A lone tryptophan, exposed on a loop, is the most distinctive residue of this site on the DUF4174 domain-containing protein from Cyanophyceae. The design aimed at it was a four-helix minibinder of 88 residues.

Target sequence: MLIHPSILLLLLITATGYSIPNQFLDRGSGRLETAPTTNLVMAFNLNSYQWKNRLLLVFAPSENSPDYKRQMQLLKGQEAGFPERDLLLIEVFTEGTSRALGKTLDQADVDSIRKQFNINPQEFQTVLVGKDGKSKRRDQKPVLPEVIFQVIDAMPMRQREMHRGN

Starting binder: MTFEELMNEVLPSDSPEARMMKRLMRKIVERIREHPEKYPLEGLDRDTIVEELMMILLDIADEEGLELSGEFNRRFSEFLERILERLS

All structures and outcomes were computed, with each mutation's effect inferred from a predicted interface rather than measured.

At the start, the binder's third and fourth helices met target Trp51, while its acidic residues paired with target Lys134, Arg160 and Arg164. Other binder residues lay against the target's hydrophobic N-terminal helix and the loop after it. Each step was compared with the reference, the best design up to that point.

## Step 1: L11M

L11M ranked level with the starting design. In a binder loop, Leu11 had only grazed target Leu32, and the more flexible methionine found no lasting partner. That marginal contact seemed dispensable.

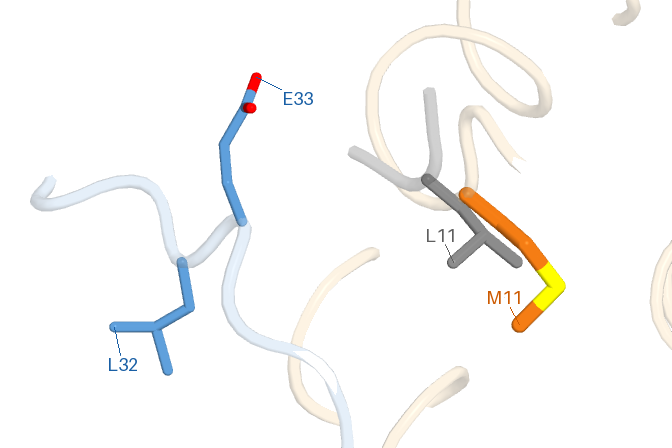
L11M near target Leu32 and Glu33, with the old side chain in gray, the new one in orange and target residues in blue. Throughout, dashed lines are the polar contacts of just the one model drawn; some don't hold up in repeat predictions, and the text doesn't count them.

## Step 2: E42G

E42G left predicted affinity about the same. This loop glutamate had brushed target Ser6 and Leu10, neither of which offers a complementary charge. Glycine gave up those contacts at no apparent cost.

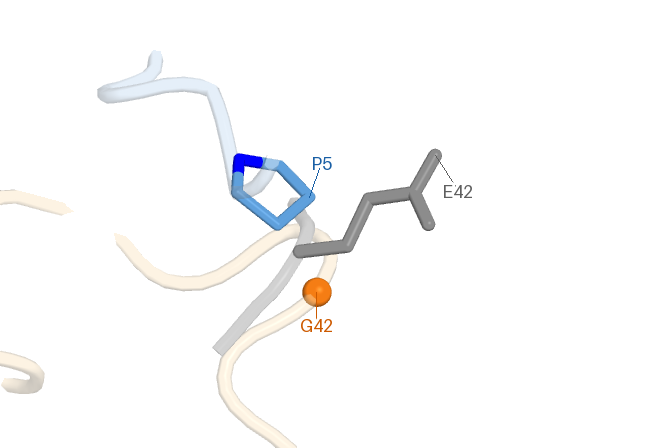
E42G near target Pro5, with the old binder laid onto the new pose.

## Step 3: L41I

With L41I, the ranking held steady. Leu41, in the same binder loop, had rested against target Leu10, and isoleucine reached Leu9 as well. Either aliphatic shape appeared to suit this greasy surface.

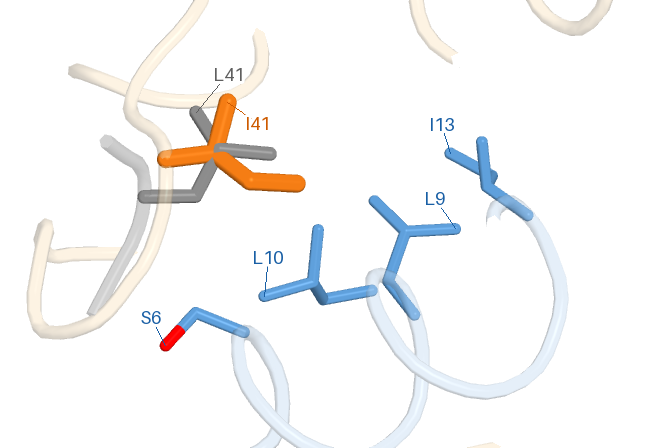
L41I beside target Ser6, Leu9, Leu10 and Ile13.

## Step 4: V10I

V10I was predicted to have little effect on binding. Val10, in the binder's first helix, formed a backbone-to-backbone hydrogen bond with target Leu32. Isoleucine preserved this bond, which does not directly involve the side chain.

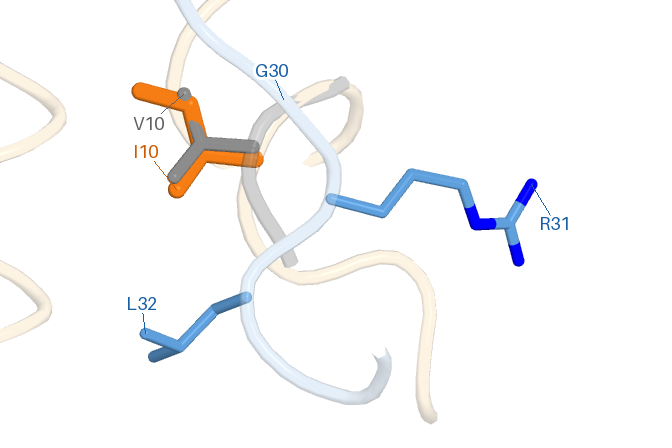
V10I alongside target Gly30, Arg31 and Leu32.

## Step 5: V10G

V10G also ranked alongside the reference. The hydrogen bond to target Leu32 disappeared and the pose moved, bringing binder Met25 and Val29 against target Leu10. Either the bond mattered little or the new packing compensated. The starting design remained the reference.

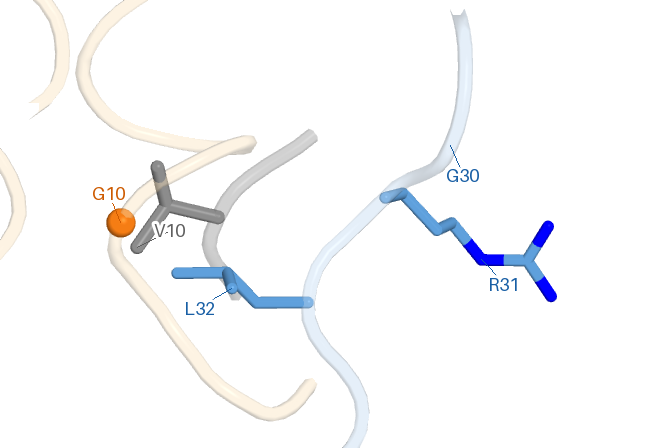
V10G alongside target Gly30, Arg31 and Leu32.

## Step 6: I56P and S77V

Together, I56P and S77V ranked worse, and the binder could no longer be placed reliably. Ile56, in the third helix, had no stable target contact, while Ser77, in the fourth, lay against target Trp51 and hydrogen-bonded to it. Proline tends to break helices, and valine lacks serine's hydroxyl, so either could have been responsible. Neither was kept.

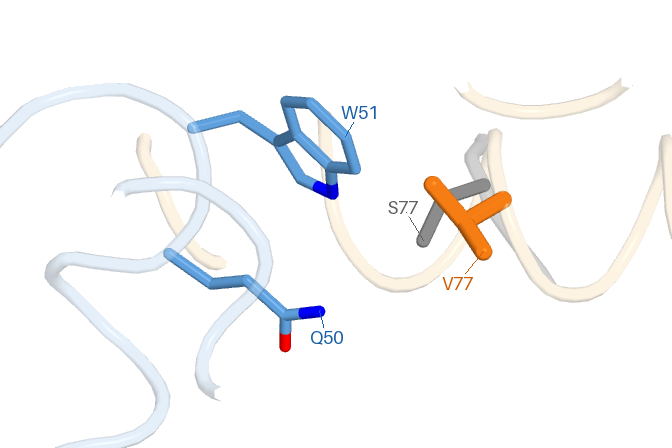
S77V next to target Gln50 and Trp51.

## Step 7: S69D

Predicted affinity hardly moved with S69D. Serine and aspartate at this binder loop position both made only glancing contact with target Lys52. The added negative charge formed no salt bridge with the lysine.

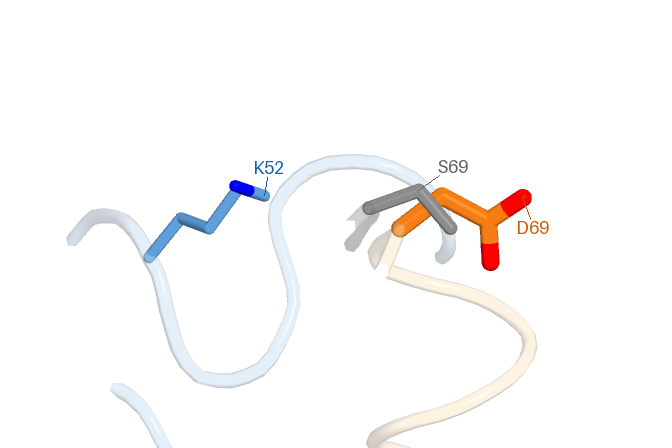
S69D near target Lys52.

## Step 8: D45E and L58I

The pair D45E and L58I made no appreciable difference to the ranking. Loop residue Asp45 had no regular partner, and the longer glutamate just reached target His4. In the third helix, Ile58 skimmed target Trp51 much as Leu58 had.

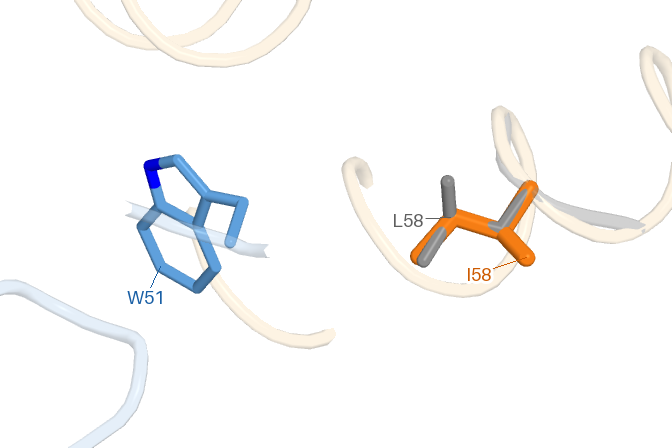
L58I near target Trp51, with the old binder laid onto the new pose.

## Step 9: L58F

L58F was predicted to improve binding and became the reference. Where leucine had scarcely reached target Trp51, phenylalanine settled against both Trp51 and Met157. Binder Glu51 also gained contact with Met157. Aromatic rings pair well with tryptophan and methionine, and this one probably filled space that leucine and isoleucine had left open.

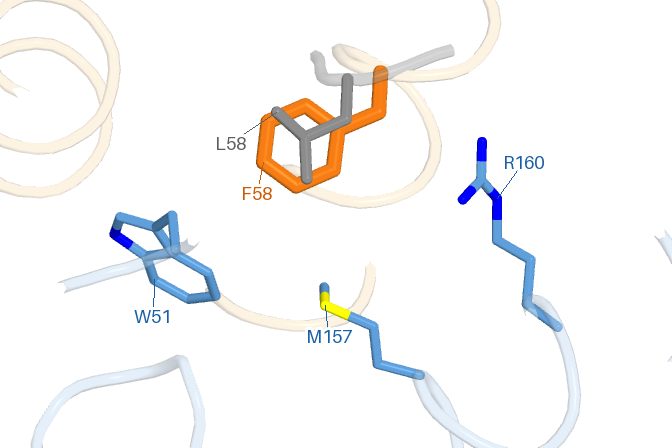
L58F among target Trp51, Met157 and Arg160.

## Step 10: E78K

Predicted affinity was lower with E78K, which was dropped. Glu78, in the fourth helix, had no persistent target contact, whereas lysine leaned on target Leu32. The pose shifted, however, separating binder Val29 from target Ile13, and binder Gly43 and Ile49 from target Ser6. Those losses may have outweighed the new contact.

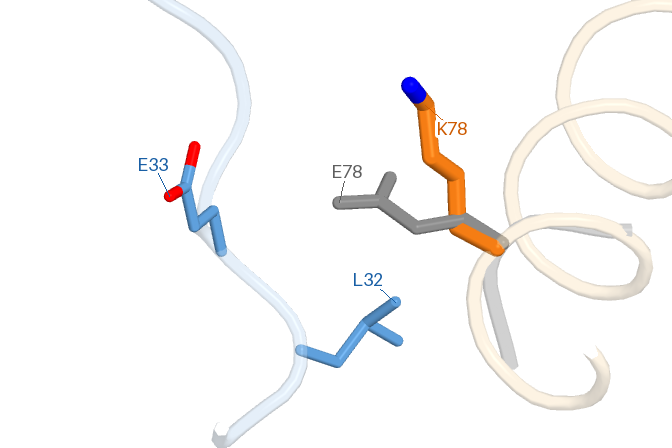
E78K beside target Leu32 and Glu33.

## Step 11: R46E and M55V

Combining R46E and M55V gave a design expected to be a far stronger binder, and it became the reference. Both sit in the third helix. Neither arginine nor glutamate at position 46 held a target contact, and Val55 met the same target residues as Met55: Pro156, Met157 and Arg160.

The pose changed, so that binder Glu52 reached target Pro156 and binder Glu81 formed a salt bridge with target Lys134, while the second helix let go of target Ile13. The compact valine may have seated the third helix better, or the charge reversal may have suited the target's basic residues. Their contributions could not be separated.

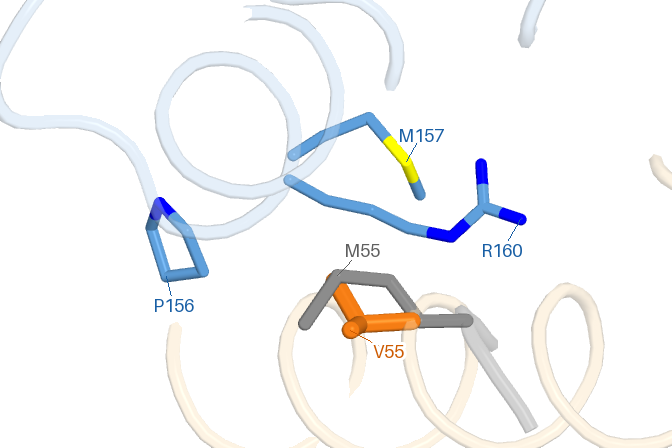
M55V facing target Pro156, Met157 and Arg160.

## Step 12: E85D

E85D neither raised nor lowered the ranking noticeably. Late in the fourth helix, glutamate and the shorter aspartate both lacked a consistent target partner, and the charge stayed the same.

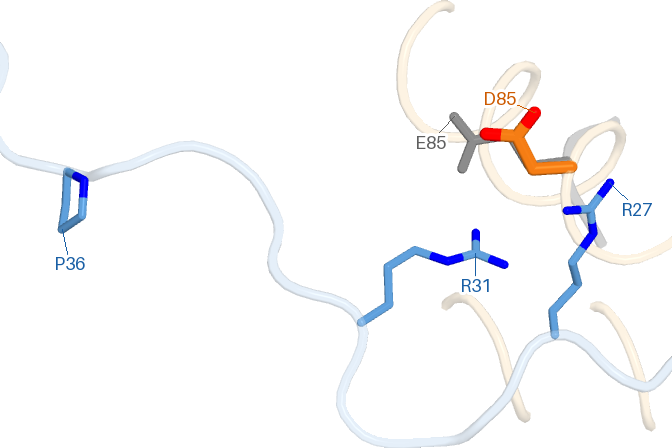
E85D with target Arg27, Arg31 and Pro36.

## Step 13: F3W and S88G

F3W with S88G was expected to bind about as well as the reference. In the first helix, Phe3 had contacted target Leu10 and Ile13, whereas tryptophan met Leu9 and Leu12 in a shifted pose. At the binder's C-terminus, glycine lost Ser88's backbone hydrogen bond to target Ser6 and only brushed target Pro5 and Asp26. The target's hydrophobic helix seemed to accept more than one arrangement.

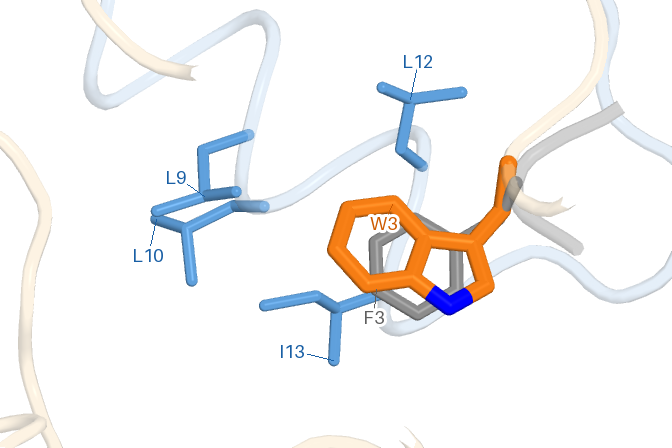
F3W against target Leu9, Leu10, Leu12 and Ile13.

## Step 14: E51Y

E51Y was predicted to impair binding severely and was discarded. Binder Glu51, in the third helix, had nestled against target Pro156 and Met157 and hydrogen-bonded to the Met157 backbone, despite lying near the like charge of target Asp132.

Tyrosine kept these contacts, removed the like charge and added packing with target Trp51 and Asp132. Yet the pose moved, and binder Glu52 and Val55 both lost target Pro156, while binder Arg74 lost target Gln50. The bulky ring may have pushed its neighbors off the surface.

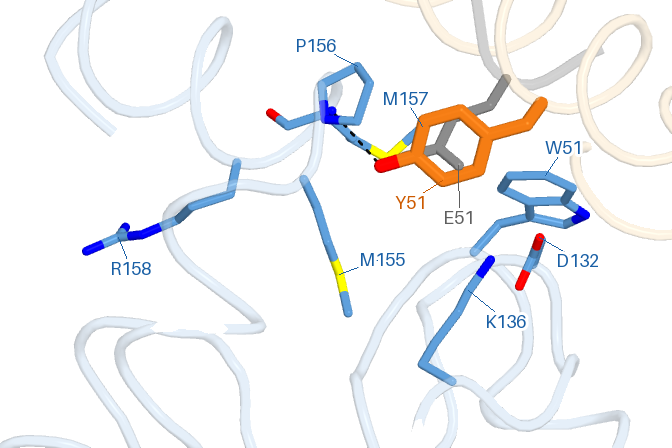
E51Y amid target Trp51, Asp132, Pro156 and Met157.

## Step 15: R19Q

R19Q ranked better and was adopted as the reference. Neither side chain, in the second helix, made a lasting target contact. In the adjusted pose, binder Met1 gained a backbone hydrogen bond to target Ser19, Phe3 met target Leu12, and Val29 returned to target Ile13. The effect was presumably indirect, since similar contacts had appeared in step 13 without benefit.

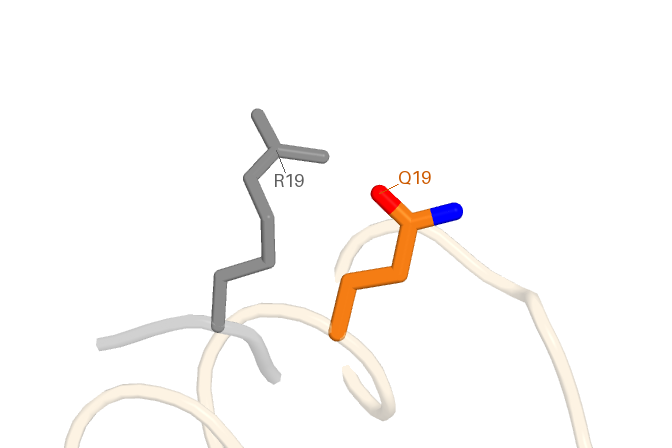
R19Q, with no target residue close enough to be drawn.

## Step 16: F58W

With F58W, predicted affinity was far lower, and phenylalanine stayed. By then Phe58 lay against target Met157 and Arg160. Tryptophan contacted target Trp51 and Met157 instead, and binder Val55 lost target Pro156, as it had with E51Y. The larger ring probably exceeded the room that phenylalanine filled well.

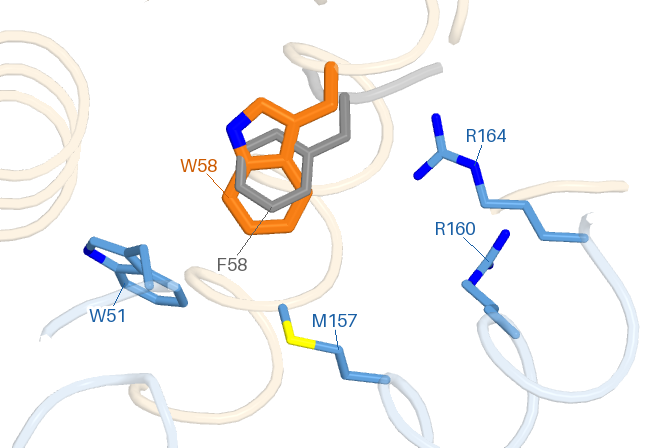
F58W among target Trp51, Met157, Arg160 and Arg164.

## The resulting design

The best design came from step 15 and carried R19Q, R46E, M55V and L58F. It ranked far better than the start, with a confidently predicted interface.

Final binder: MTFEELMNEVLPSDSPEAQMMKRLMRKIVERIREHPEKYPLEGLDEDTIVEELMVILFDIADEEGLELSGEFNRRFSEFLERILERLS

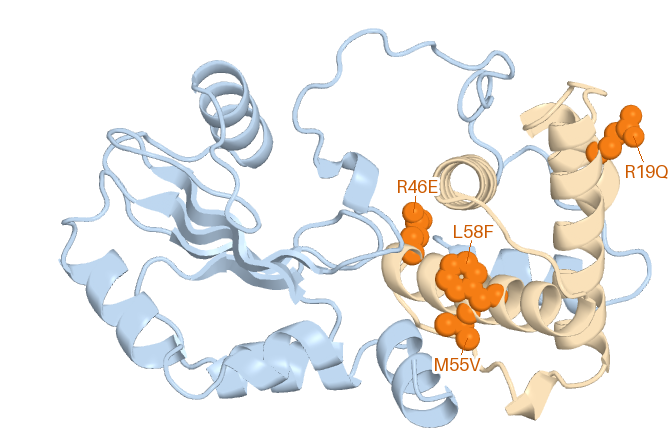
The final complex, with the target in pale blue, the binder in pale orange and side chains that differ from the start as orange spheres.

## What this target wants

The predictions favor a closely fitted third helix against target Pro156, Met157 and Arg160. At binder position 58, phenylalanine was preferred over both leucine and tryptophan. Position 51 did far better with glutamate than with tyrosine, and Val55 was favored in combination with Glu46. Target Trp51 was held by binder Met54, Asn73 and the small hydrogen-bond partner Ser77.

Acidic side chains complemented the surrounding charges, with binder Asp47 and Glu81 pairing with target Lys134, Asp59 with Arg160, and Asp62 with both Arg160 and Arg164. Hydrophobic binder residues Phe3, Val29, Ile32 and Leu87 covered the target's N-terminal helix, where the modelled packing was more forgiving. Away from the interface, glutamine was favored over arginine at binder position 19.

The predictions argue against oversized rings at binder positions 51 and 58, lysine at 78, and Pro56 together with Val77. An added contact was a poor guide when established ones were lost with it, especially those to target Pro156.